Side-chain substitutions in a nanobody against a DUF1330 protein

The starting design is a nanobody modelled against a DUF1330 domain-containing protein from Myxococcota, with its CDR1 and CDR3 loops making most of the contact. All structures and binding effects here are computed, and none is measured. Residues are numbered sequentially along each chain, not by an antibody scheme.

Target sequence: MAETTLVVTARPNPEAMDSVKAYLGGVQPLLVEAGGQIVKRLQVQDVMSGDAPYRMVLVMDFADDGALKAMLRSDAYQALVPHRDRGFASMDICLASGM

Starting nanobody: QVQLVESGGGLVQAGGSLRLSCAASGSTLRYYTMGWYRQAPGKQREVVATSTDGGTTNYADSVKGRFTISRDNDKNTVDLQMNNLKPEDTADYYCRASAEVGGRSLLDYWGQGTQVTVSS

Modelled complex:
């Protein structure tokens, strides 16, 4: 069974907070149903070096990346994509493994 | 960029009144649970009053009946009316905007604070 970590970085559009809230409110139960365990939820306070374009970071662990990948393809997730695209100036969704 | 700027702090005698205002830019306050918090010297920051995006207000027991939180969506401000002030109300007062879903804060913004001093 693969051990997988979801790493999401995002920059919210403060002019579209209704869409931000709709996406984040809708995606949380889908992530839980897919077996996700939150490691960290972070908001960037200061950029100390580099061009970090994001302001939000989510790190979640999954025992099974199959359910996560299936969730990301699901009709339920796809219904949230318009909210994602309107609510966030950028979002990078990455699967990672420990070294 | 969301910014919160507090104003209205100052020196006031016990029994007096003061009105704090928090002006927001970069976003509209309607999306947020807004709150006033305070921190006295040597103490932890504590919640004073909150107003949810649905209009529900809550107050710390120590200020109930004396303080009133209010929003003005047209001016994009949230105010704290403080009446019958006591020396123990002396603190730095901070405005907070919290974008919440399901009772969980997803984004927090804080102002720099305004000082309130209540003399006896």
């Amino acid at each position: 069974m693969a051990e997988t970590t979801l790493v999401v970085t995002a920059r919210p559009n403060p002019e579209a907070m209704d869409s931000v809230k709709a996406y984040l409110g809708g995606v949380q139960p889908l992530l839980v149903e897919a077996g996700g365990q939150i490691v960290k939820r972070l908001q960037v306070q200061d950029v100390m070096s580099g061009d970090a374009p994001y302001r939000m970071v989510l790190v979640m662990d999954f025992a099974d990346d199959g359910a996560l990948k299936a969730m990301l393809r699901s009709d339920a997730y796809q219904a949230l994509v318009p909210h994602r695209d309107r609510g966030f100036a950028s979002m990078d969704i990455c699967l990672a493994s420990g070294m | 960029q969301v910014q919160l700027v507090e104003s209205g702090g100052g020196l006031v005698q016990a029994g007096g009144s003061l009105r704090l205002s928090c002006a927001a830019s970069g976003s509209t306050l309607r999306y947020y649970t807004m709150g006033w918090y305070r921190q006295a010297p040597g103490k932890q920051r504590e919640v004073v009053a909150t107003s949810t995006d649905g209009g529900t207000t809550n107050y710390a027991d120590s200020v109930k009946g004396r303080f009133t939180i209010s929003r003005d969506n047209d001016k994009n401000t949230v105010d704290l009316q403080m009446n019958n002030l006591k020396p123990e109300d002396t603190a730095d007062y901070y405005c907070r905007a919290s974008a919440e879903v399901g009772g969980r804060s997803l984004l927090d913004y804080w102002g720099q604070g305004t000082q309130v001093t209540v003399s006896s």

The site comprises a target helix, the loop before it and neighbouring strands. In CDR1, Ser27 hydrogen-bonds to the backbone of target Pro14, while Tyr31 and Tyr32 lie against target Met17. Asp53 in CDR2 forms a salt bridge with target Lys21. In CDR3, Val101 and Leu106 rest on the helix, Leu107 reaches between helix and strands, and the backbones of target Arg41 and Gln43 or of the loop itself supply hydrogen bonds where the two meet. Each mutant is built from and compared with the baseline, the best design so far.

1. E100R reverses the charge of a CDR3 glutamate that only grazes target Lys21. The predicted effect on binding is strongly negative. The mutant cannot be placed reliably on the target. One possibility is that extra positive charge is unwelcome near target Lys21 and Arg41, though the slight original contact explains little.

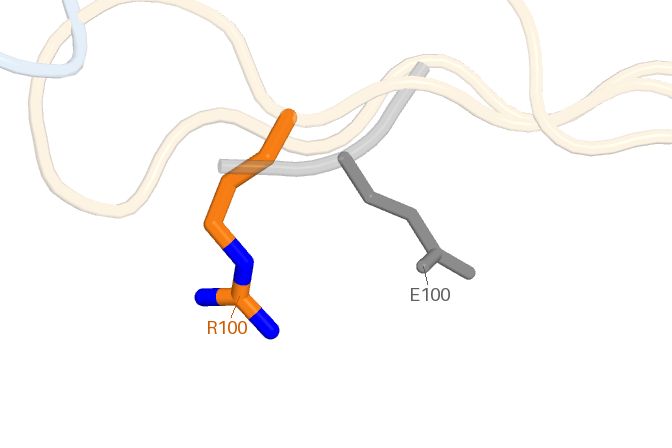
E100R is overlaid on the baseline pose, with the old side chain gray and the new one orange; target residues, blue in the close-ups, are too distant to appear here. Only one of the repeated predictions is pictured each time, with dashes for its possible hydrogen bonds; the text follows the consensus of the predictions, so the two can differ.

2. G26Y/L107V changes a CDR1 glycine that brushes target Pro14 and the leucine seated among target Pro12, Met17, Gln43 and Met56. If the pair is introduced, the predicted verdict is severe impairment. No dependable binding arrangement emerges. Valine may be too short to fill the largely hydrophobic pocket, but the bulky tyrosine could also be responsible.

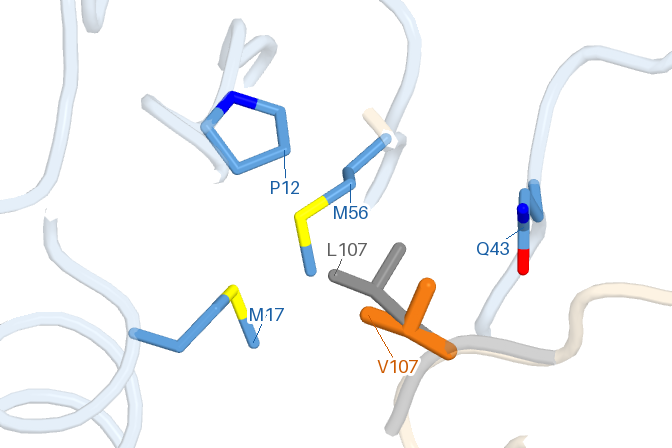
L107V is overlaid on the baseline pose among target Pro12, Met17, Gln43 and Met56.

3. Y31V replaces a CDR1 tyrosine that touches target Met17 and Asp18 and hydrogen-bonds through its backbone to target Lys21. Put simply, the nanobody is expected to stick about as before. Valine loses the Asp18 contact but keeps the other two, suggesting that the ring is dispensable. The starting design remains the baseline.

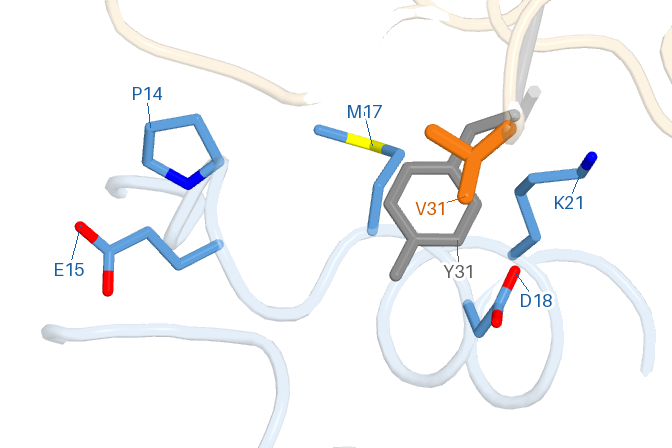
Y31V is shown with target Pro14, Glu15, Met17, Asp18 and Lys21.

4. G26R/Y31V combines that substitution with a change to the glycine at the edge of target Pro14. The computed effect on binding is positive. Arg26 lies against the proline, Val31 behaves as before, and CDR3 gains contacts from Ala99 to target Met17 and from Leu106 to target Arg41. Since Y31V alone is neutral, the gain probably depends on arginine, whose long aliphatic stem offers surface that glycine lacks. Both substitutions enter the baseline.

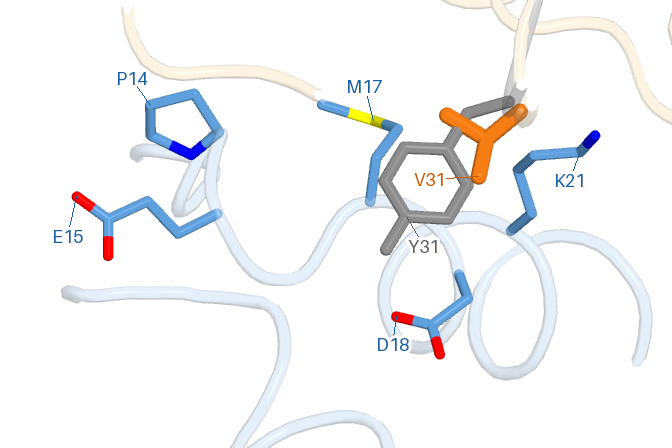
Y31V is drawn near target Pro14, Glu15, Met17, Asp18 and Lys21.

5. L106I/D108V alters two CDR3 residues: the leucine touching target Leu24 and Arg41, and an aspartate with a backbone hydrogen bond to target Gln43. With both introduced, the predicted verdict is improvement. Ile106 keeps only the Leu24 contact, Val108 preserves the hydrogen bond, and Ala99 loses its contact with target Met17. Both new residues are beta-branched and may favor an extended loop conformation, although this mutant cannot divide the credit. The pair is carried forward.

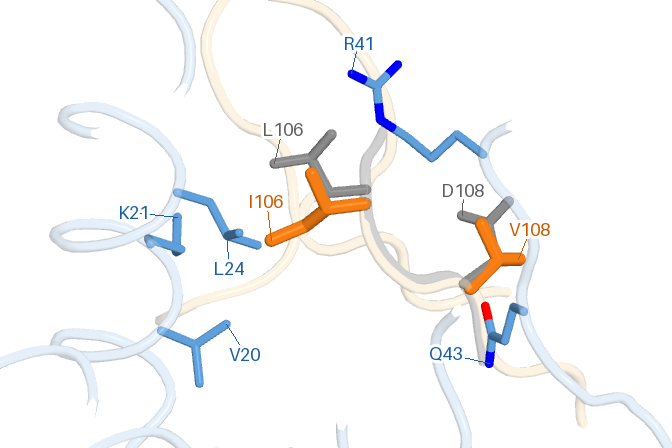
L106I and D108V are shown with target Val20, Lys21, Leu24, Arg41 and Gln43.

6. I106L returns leucine to the position where isoleucine meets target Leu24. The nanobody is predicted to stick less tightly. Leucine touches both Leu24 and target Arg41, so an added contact need not help. Isoleucine evidently contributes in this background, perhaps through its shape, and it stays.

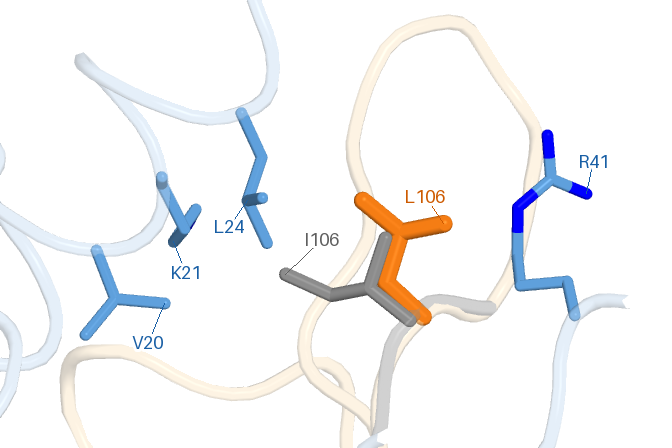
I106L is shown with target Val20, Lys21, Leu24 and Arg41.

7. R26G/L107F changes the arginine lying on target Pro14 and the leucine in the pocket formed by target Pro12, Met17, Gln43 and Met56. The modelled effect on binding is strongly negative. Gly26 merely skims target Pro14 and Glu15, while Phe107 loses Gln43 but retains its other partners. Removing arginine probably costs something, and a rigid ring may fit the pocket poorly, but their shares are unknown.

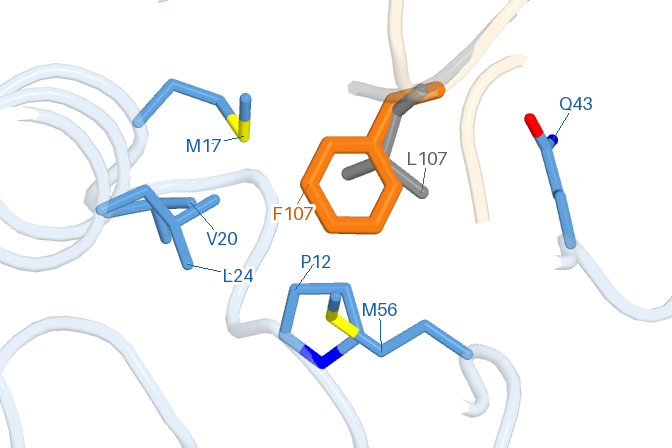
L107F is shown among target Pro12, Met17, Val20, Leu24, Gln43 and Met56.

8. Y32F removes the hydroxyl from a CDR1 tyrosine resting on target Met17. If it is introduced, the expected verdict is essentially no change. Phenylalanine keeps that contact, and Ala99 now touches target Lys21. The hydroxyl appears to add little, and the baseline keeps tyrosine.

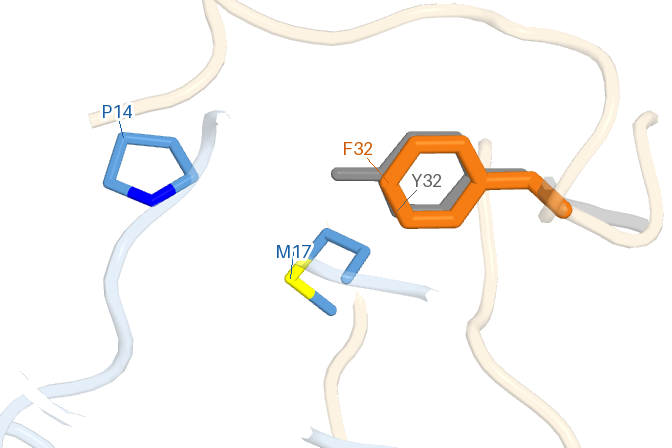
Y32F is shown beside target Pro14 and Met17.

9. Y32S/E100L replaces the ring against target Met17 and the glutamate on the fringe of target Lys21. Put simply, the nanobody is predicted to stick far less tightly. Its position on the target becomes uncertain. Serine may leave the methionine uncovered, and, as in mutant 1, losing the glutamate's negative charge may matter. Either could account for the result.

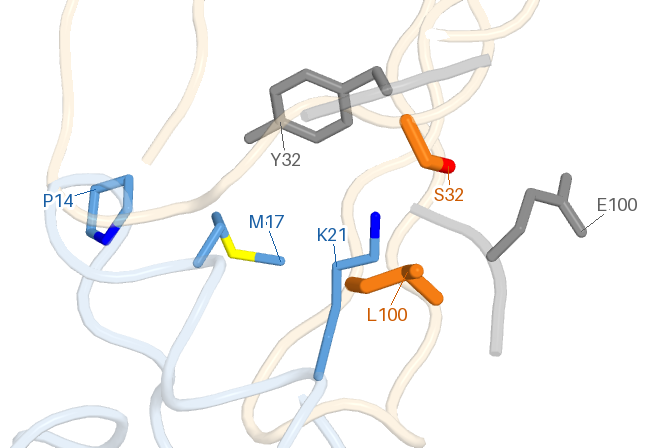
Y32S and E100L are overlaid on the baseline pose with target Pro14, Met17 and Lys21.

10. D53N/V101L changes two neighbours of target Lys21, the aspartate that pairs with its charge and the valine against its side. The predicted effect on binding is strongly negative. The mutant has no trustworthy bound orientation. Neutral asparagine cannot form a salt bridge, and the longer leucine may crowd the helix, so there are two plausible causes.

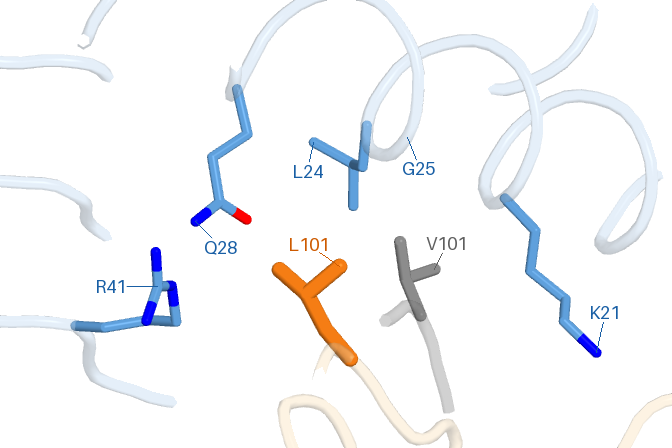
V101L is overlaid on the baseline pose near target Lys21, Leu24, Gly25, Gln28 and Arg41.

11. V31T/Y32H puts more polar residues at two CDR1 positions touching target Met17. With both introduced, the computed verdict for binding is little change. Both still meet the methionine, and the backbone bond from position 31 to target Lys21 survives. Ala99 gains a Met17 contact, while Ser27 no longer nestles against target Pro14. Roughly preserving shape seems sufficient here, but neither substitution is kept.

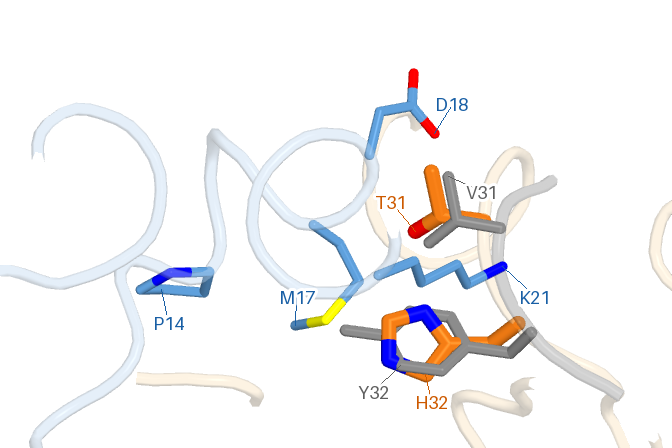
V31T and Y32H are shown with target Pro14, Met17, Asp18 and Lys21.

12. S27T adds a methyl group to the CDR1 serine that touches target Pro14 and hydrogen-bonds to its backbone. The nanobody is expected to stick more tightly. Threonine makes the same interactions, so the contacts do not explain the gain. The methyl may improve the fit or steady the hydroxyl. Thr27 joins the baseline.

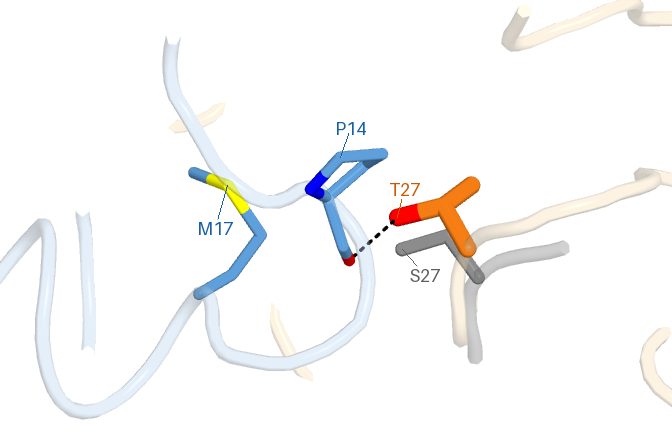
S27T is shown beside target Pro14 and Met17.

13. A99I enlarges a CDR3 alanine that has only marginal contact with target Met17. The predicted effect on binding is neutral. Ile99 reaches target Met17 and Lys21, Val101 trades Lys21 for target Leu24, Ile106 meets target Arg41, and Tyr109 meets Met17. However, a salt bridge that the baseline makes between binder Arg30 and target Asp18 disappears. Gains and losses may cancel, and alanine stays.

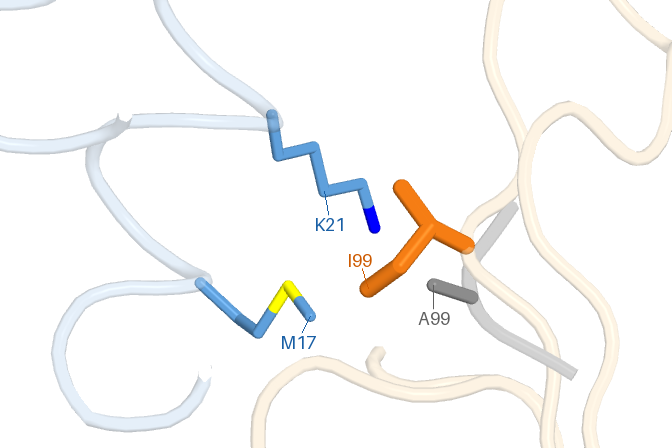
A99I is shown with target Met17 and Lys21.

14. Y32F/I106L changes the tyrosine on target Met17 and the isoleucine on target Leu24. If both are introduced, the predicted verdict is impairment. Each new residue keeps its partner, but the bridge from binder Arg30 to target Asp18 is lost. Mutants 6 and 8 point to leucine as the likelier cause.

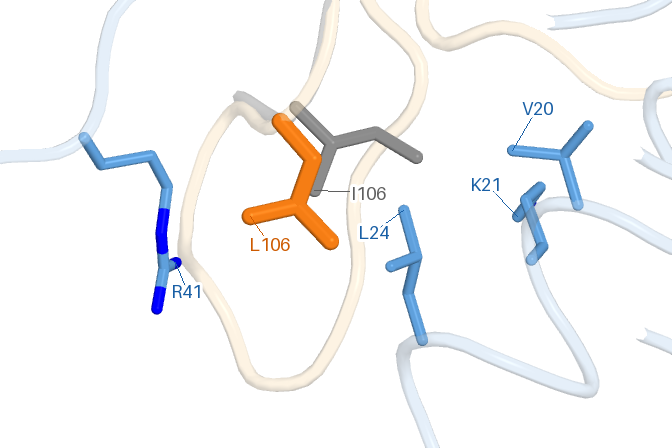
I106L is drawn with target Val20, Lys21, Leu24 and Arg41.

15. Y32F/A99I alters two residues beside target Met17, the tyrosine that rests on it and the alanine that scarcely reaches it. Put simply, the nanobody is predicted to stick much as before. Phe32 keeps its contact, Ile99 touches target Met17 and Lys21, and Val101 and Ile106 change partners as in mutant 13. Val31 gains target Asp18, while Val2 leaves target Pro14 and the Arg30 bridge breaks. This looks like another even exchange, and the baseline stands.

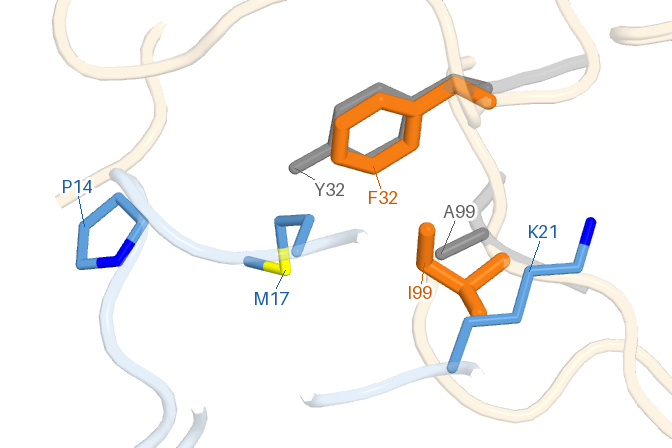
Y32F and A99I are shown with target Pro14, Met17 and Lys21.

16. A99I/I106L changes the alanine near target Met17 and the isoleucine against target Leu24. The computed effect on binding is neutral. Ile99 again meets target Met17 and Lys21, and Leu106 touches target Leu24 and Arg41. Among other shifts, the Arg30 bridge is lost and binder Arg104 no longer presses against the like-charged Arg41. Ile99 may offset leucine's earlier cost, a reminder that substitutions need not be additive. Neither is adopted.

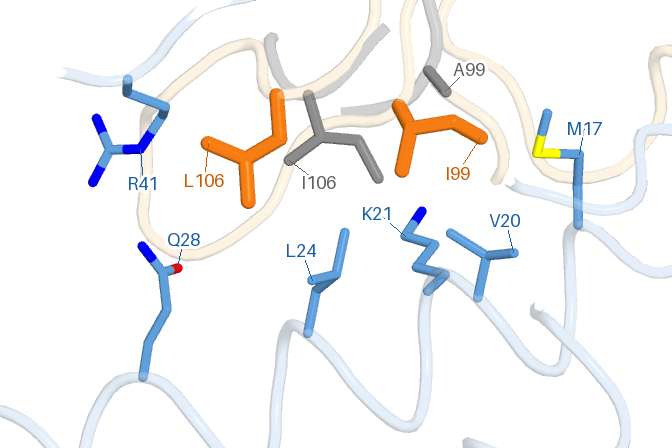
I106L and A99I are shown with target Met17, Val20, Lys21, Leu24, Gln28 and Arg41.

17. L107Q/Y109W replaces the pocket leucine and a CDR3 tyrosine that just reaches target Gln43. With both introduced, the expected verdict for binding is severe impairment. No reliable complex is obtained. A polar amide probably suits the pocket walls of target Pro12, Met17 and Met56 poorly, though tryptophan's bulk could contribute.

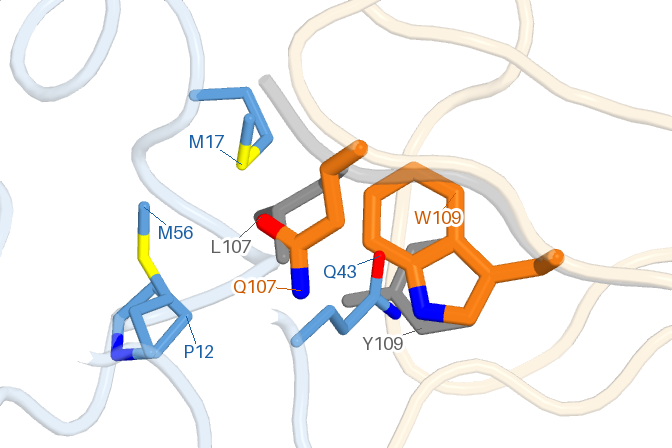
L107Q and Y109W are overlaid on the baseline pose with target Pro12, Met17, Gln43 and Met56.

18. D53F/V108T changes the aspartate paired with target Lys21 and the valine whose backbone bonds to target Gln43. The nanobody is predicted to stick much less tightly. Thr108 retains the hydrogen bond, but Phe53 finds no lasting partner, and the bridge from binder Arg30 to target Asp18 also goes. The lost charge pairing is the likelier explanation, consistent with mutant 10, although D53F is not tested alone.

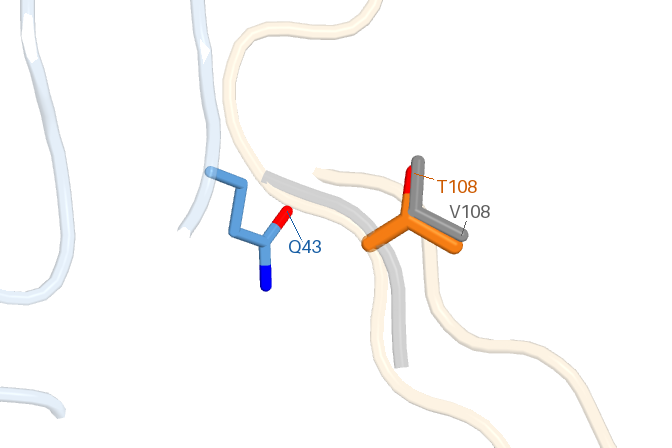
V108T is shown beside target Gln43.

The best design is mutant 12, which carries G26R/S27T/Y31V/L106I/D108V. Its interface is modelled with confidence, and its predicted binding is far better than that of the starting design.

Final nanobody: QVQLVESGGGLVQAGGSLRLSCAASRTTLRVYTMGWYRQAPGKQREVVATSTDGGTTNYADSVKGRFTISRDNDKNTVDLQMNNLKPEDTADYYCRASAEVGGRSILVYWGQGTQVTVSS

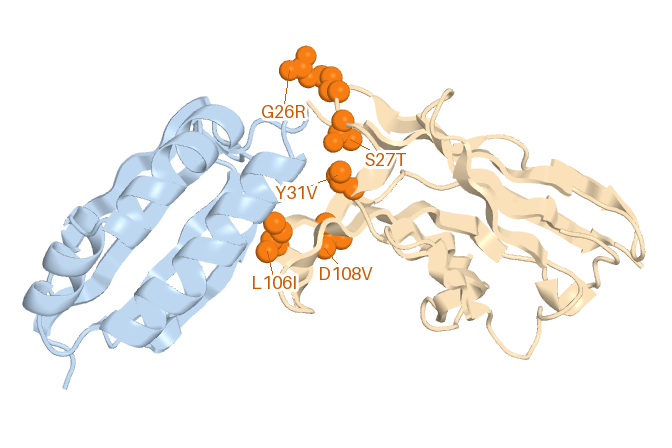
The final complex shows the target in pale blue and the binder in pale orange, with side chains that differ from the start as orange spheres.

For this target, the predictions favor a hydrophobic CDR3 contact supported by charge pairing. Leu107 fills the pocket among target Pro12, Met17, Gln43 and Met56, and Asp53 pairs with target Lys21. Every mutant that replaces either fares much worse, though always with a second substitution present. Isoleucine is generally preferred to leucine at binder position 106, against target Leu24, and valine at 108 preserves the backbone bond to target Gln43.

In CDR1, the predictions favor arginine at 26 and threonine at 27, near target Pro14. Against target Met17, position 31 accepts tyrosine, valine or threonine, and position 32 accepts each ring tried. Enlarging Ala99 adds contacts without a predicted benefit. The clearest thing to avoid is arginine in place of Glu100, and it is also prudent to avoid shrinking Tyr32, enlarging Val101, neutralizing Asp53, or giving position 107 a shorter, aromatic or polar side chain.